The target was thioredoxin from Fusobacterium, a small redox protein of the kind that reduces disulfides in other proteins. The site took in its active-site tryptophan and proline, together with the neighbouring loops and helices. The binder was a nanobody, numbered here sequentially along its chain. All structures and binding effects described below were computed, not measured.

Target sequence: MSSLINLNEITFKEEVINNKGIVIVDFWAEWCGPCKVLAPILEEISEEGKVKIYKVNVDENPSLAGQFGIKSIPTMVVFENGIRVDQVVGLRPKEEIKEKLAAY

Starting nanobody: QVQLVESGGGLVQAGGSLRLSCAASGFTSPISAMHWYRQAPGKEREWVAAIYVADGSTHYADSVKGRFTISRDNAKNTVYLQMNSLKPEDTAVYYCNVGVEPSPYGVELYWGQGTQVTVSS

In the starting model, the nanobody's S32, A33 and H35 in CDR1 and Y52 in CDR2 gathered around the target's W31. CDR3 made backbone-to-backbone hydrogen bonds from Y105, V107 and L109 to the target's L91, I73 and K71, respectively. In the framework, Y37 hydrogen-bonded to the target's D59 and E44 to its S63. Every mutation was made in the nanobody, and each mutant was compared with the baseline, the best design up to that point.

E101L, in CDR3, was predicted to be strongly deleterious. The glutamate had packed against the target's P34, and the leucine did the same. A nonpolar side chain would seem a natural partner for a proline ring, so the contacts did not explain the loss.

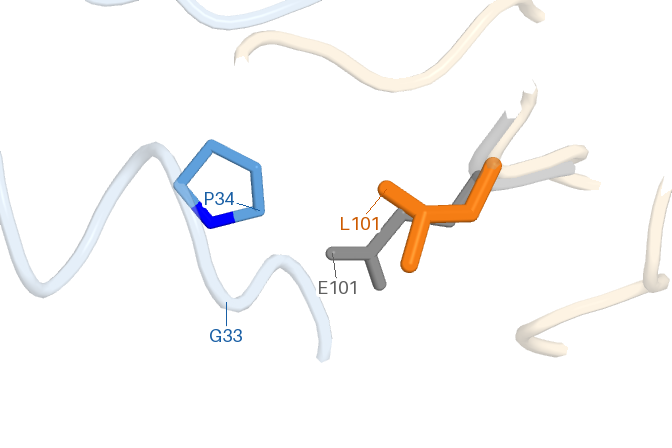
E101L beside the target's G33 and P34, with the old side chain gray, the new one orange and target residues blue. Here and below, any dashes link polar atoms that lie close in one sampled model; the text goes by what most predictions agree on, which may be fewer bonds.

Y52V, in CDR2, ranked far worse. The tyrosine had rested on the target's E30 and W31, whereas the mutant could not be placed on the target reliably. A short, branched valine probably could not cover the same surface.

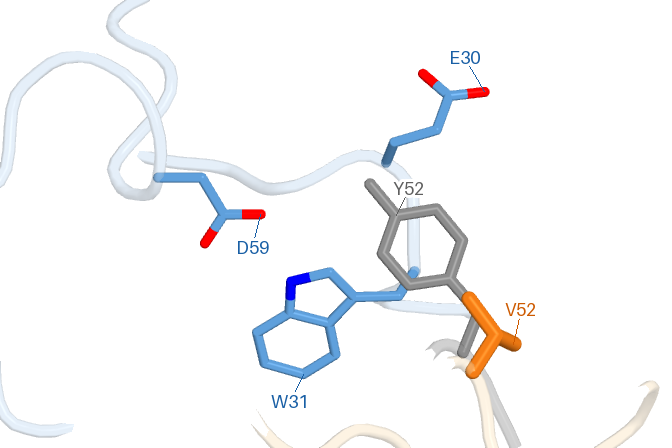
Y52V overlaid on the baseline pose, with the target's E30, W31 and D59.

Y52F was also expected to hurt badly, and again no convincing complex emerged. Phenylalanine keeps the ring and lacks only the hydroxyl, which suggested that the whole tyrosine mattered, although no hydrogen bond from that hydroxyl had been identified.

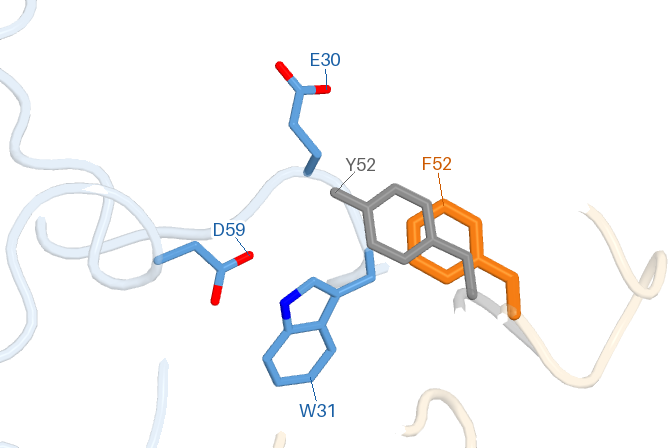
Y52F near the target's E30, W31 and D59.

S32A, in CDR1, was predicted to be beneficial. Alanine packed on the target's W31 as serine had, and a plain methyl group may suit the indole better than a hydroxyl does. Elsewhere, the nanobody's E101 eased away from the target's P34. This mutant became the baseline.

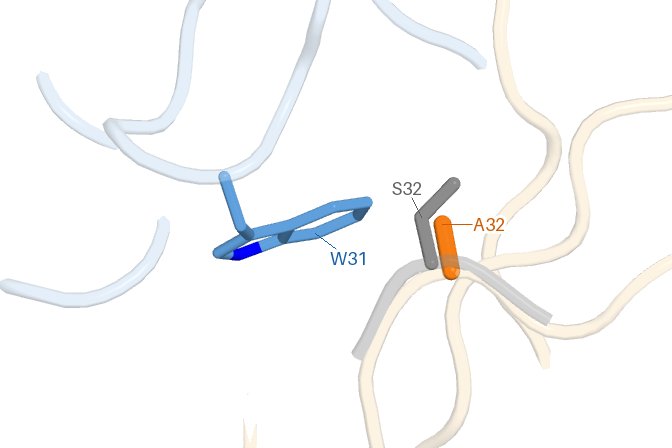
S32A next to the target's W31.

For E101L/G106V, both in CDR3, the predicted effect was positive. E101 had only grazed the target's P34, whereas L101 packed against it, and the nanobody's V107 now reached it too. G106 had brushed the target's P34, I73 and P74, while V106 settled on G90, where the lack of a side chain leaves room for a neighbour. The loop seemed better seated, but this comparison could not divide the credit. Both mutations were carried forward.

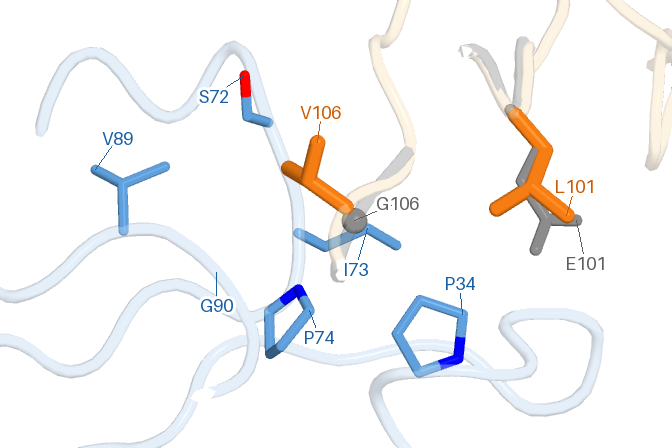
E101L/G106V among the target's P34, I73, P74, V89 and G90.

L109I, further along CDR3, was predicted to be neutral. Isoleucine kept the packing on the target's W31 and I73 and the backbone bond to K71, giving up only the packing on K71. That contact appeared dispensable, but with nothing gained, leucine stayed.

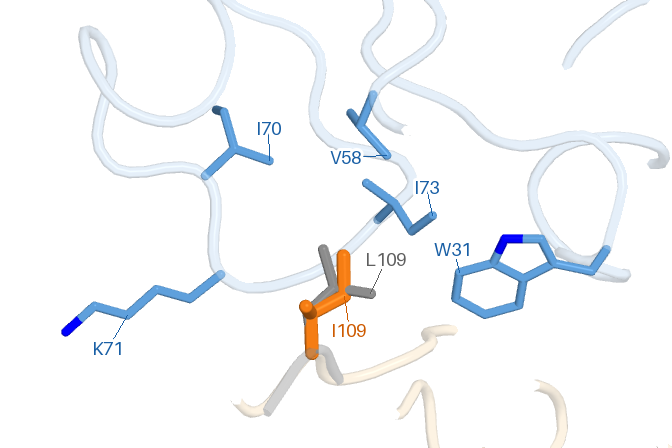
L109I with the target's W31, K71 and I73.

The CDR3 pair G99L/L101I ranked far below the baseline. G99 had lain just within reach of the target's W31 and L101 had sat on P34, but the mutant had no dependable binding pose. A leucine may have crowded the space beside the tryptophan, though the branched isoleucine could also have been responsible.

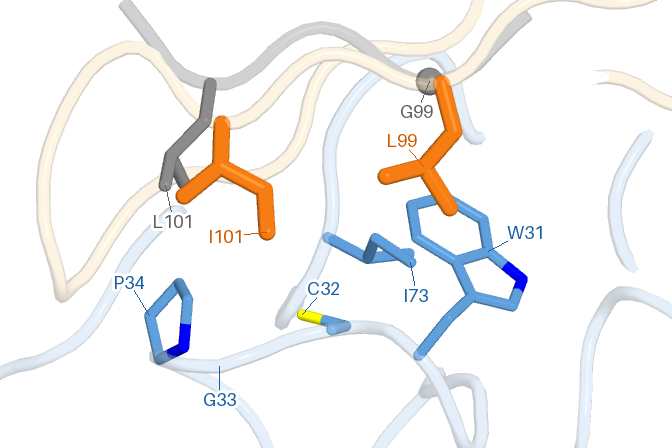
G99L/L101I superimposed on the baseline pose, near the target's W31, C32 and P34.

H35E, in CDR1, was expected to help. The histidine had packed on the target's W31, though its initial hydrogen bond there was already gone. The glutamate left that contact and lay near the target's D59, a pairing of like charges that would ordinarily be unfavourable. Meanwhile, the framework's W47 gained packing on D59. That adjustment may have outweighed the repulsion, but the contacts gave no firm explanation. E35 joined the baseline.

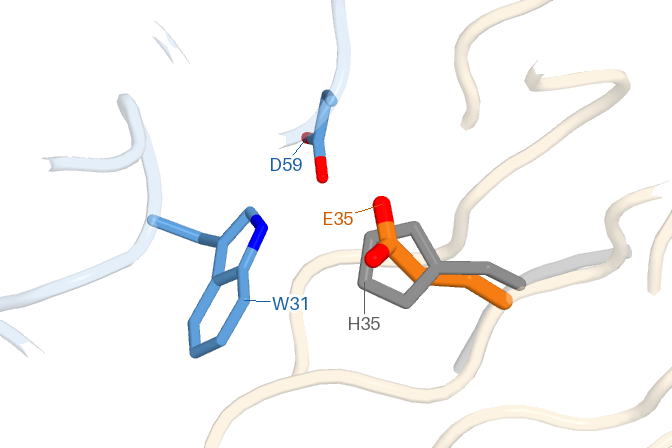
H35E with the target's W31 and D59.

L109F was predicted to be harmful. Phenylalanine retained the leucine's packing on the target's W31, K71 and I73 and its backbone bond to K71, and even reached S72. The extra contact brought no benefit, perhaps because a rigid ring fitted less comfortably here than either leucine or isoleucine.

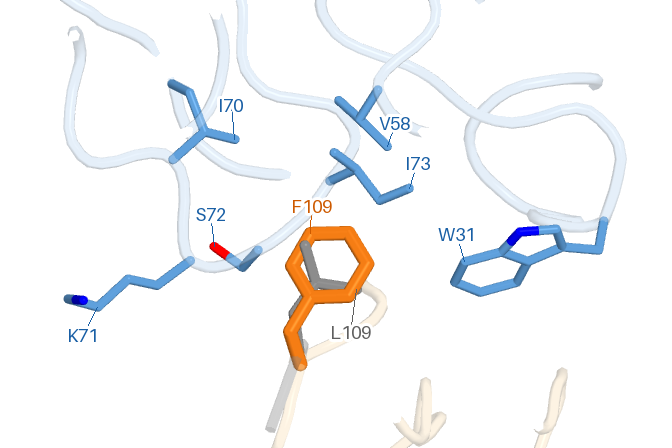
L109F among the target's W31, K71, S72 and I73.

E35H/V107R, in CDR1 and CDR3, had a strongly negative predicted effect. V107 had nestled among the target's W31, C32, P34 and I73 while bonding to the I73 backbone, and E35 had been near D59. The mutant gave no trustworthy pose. Since earlier designs had docked with H35, the likelier cause was a long, charged arginine in a nonpolar recess, although it was not tested alone.

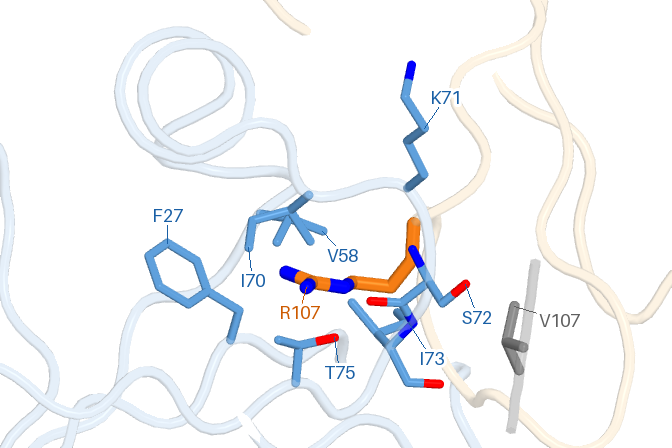
V107R laid onto the baseline pose, with the target's I70, K71, S72 and I73.

V107Y ranked far worse as well, with no credible complex in place of the valine's close packing. As a single mutation, it showed that this position was sensitive in its own right. The recess between the target's W31 and I73 was probably too tight for an aromatic ring.

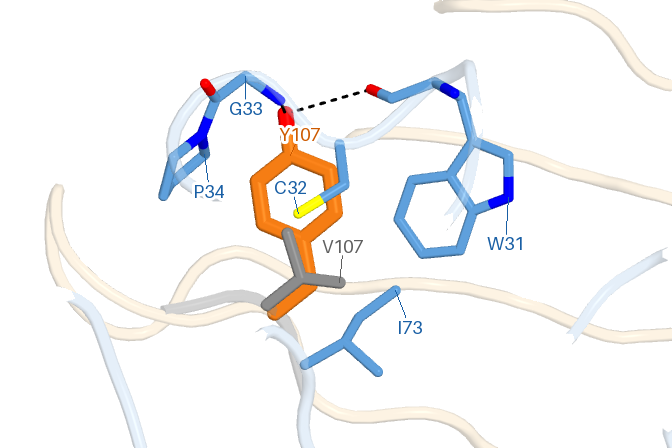
V107Y amid the target's W31, C32, P34 and I73.

G99E/V106L, within CDR3, was predicted to be highly deleterious. The baseline had G99 skimming the target's W31 and V106 lying on G90, while the mutant's placement was uncertain. This was another setback involving a side chain at 99, consistent with limited room there, but the longer leucine at 106 might equally have disturbed the loop.

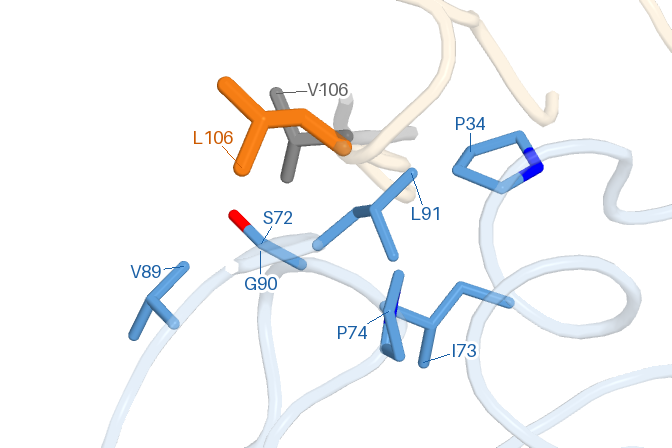
V106L overlaid on the baseline pose, near the target's P74, V89, G90 and L91.

Y105M/L109I, also in CDR3, was expected to hurt severely. Y105 had packed on the target's L91 and bonded to its backbone, but M105 lay against P62 and G66, on a different part of the surface. I109 kept only the W31 contact, losing K71 and I73, and the nanobody's E44 lost its hydrogen bond to the target's S63. The binder had evidently shifted. Because L109I alone had been harmless in the predictions, suspicion fell mainly on the loss of the tyrosine.

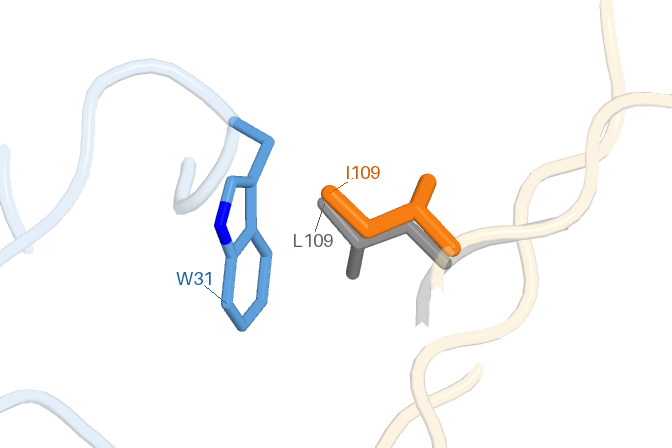
L109I by the target's W31, with the baseline binder laid onto the mutant's pose.

The adjacent CDR3 mutations V106D/V107I ranked much worse. The valines had covered the target's G90 and the recess beside I73, and without them no reliable pose was found. Burying an aspartate could be costly, and even one extra carbon at 107 might be too much, but the two effects could not be separated.

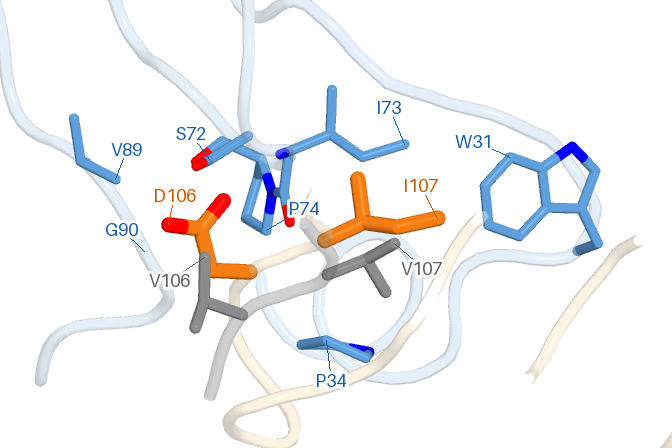
V106D/V107I placed on the baseline pose, with the target's W31, P34, I73 and G90.

The reversion V106G was predicted to be very harmful. Packing on the target's G90 disappeared, leaving only glancing contacts with P34, I73 and P74, and new packing of the nanobody's E44 on the target's S63 did not compensate. This isolated V106 as important in this background, probably because it both filled space and restrained the loop. It also fitted the poor showing of E101L when glycine occupied 106.

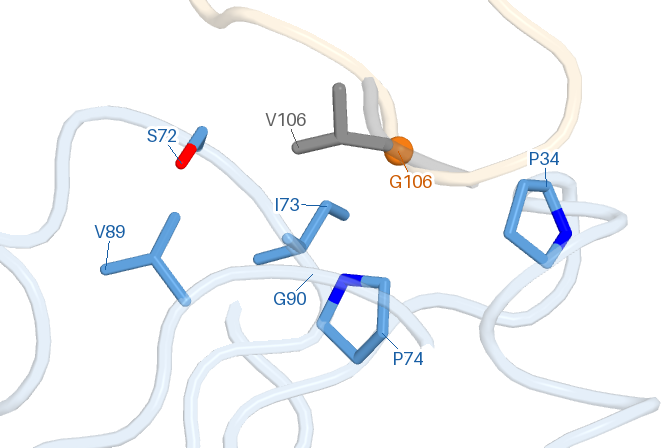
V106G near the target's P34, I73, P74 and G90.

For L101T, the predicted effect was about neutral. Leucine had packed on the target's P34, while threonine made no persistent contact, and the framework's Y37 gained packing on the target's D59. The leucine's contact thus seemed to matter little, pointing to G106V as the main source of the earlier joint gain. The baseline was unchanged.

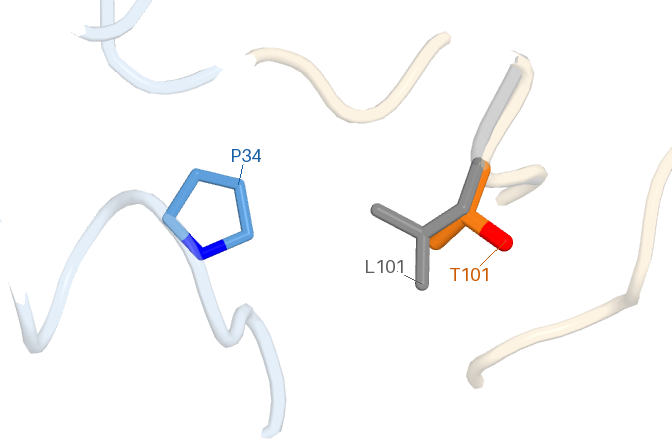
L101T beside the target's P34.

The best design was therefore S32A/H35E/E101L/G106V. It ranked far better than the starting nanobody, and its interface was predicted with confidence.

Final nanobody: QVQLVESGGGLVQAGGSLRLSCAASGFTSPIAAMEWYRQAPGKEREWVAAIYVADGSTHYADSVKGRFTISRDNAKNTVYLQMNSLKPEDTAVYYCNVGVLPSPYVVELYWGQGTQVTVSS

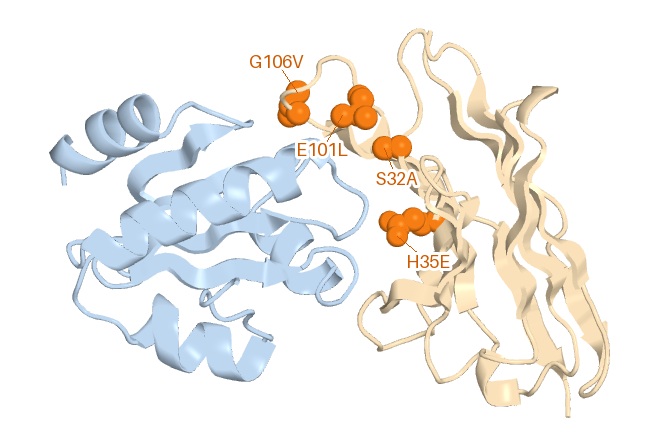
The final complex, with the target pale blue, the nanobody pale orange and side chains that differ from the start as orange spheres.

Overall, the predictions favoured a binder that enclosed the target's W31 and laid CDR3 along the backbone of its K71, I73 and L91. In that loop, they favoured tyrosine at 105 against the target's L91, valine at 106 on G90, valine at 107 among W31, C32, P34 and I73, and an aliphatic leucine or isoleucine at 109. Around the tryptophan, the binder did best with a small, nonpolar alanine at 32 and tyrosine at 52. Glutamate outranked histidine at 35, for unclear reasons, while 101 accepted leucine or threonine once V106 was present.

The changes to avoid were valine or phenylalanine at 52, glycine at 106, and aromatic rings at 107 or 109. Charges at 106 or 107, side chains at 99 and methionine at 105 also looked risky, though that evidence came only from double mutants. Compact side chains that fitted the surface and preserved the backbone hydrogen bonds were expected to serve better than added bulk.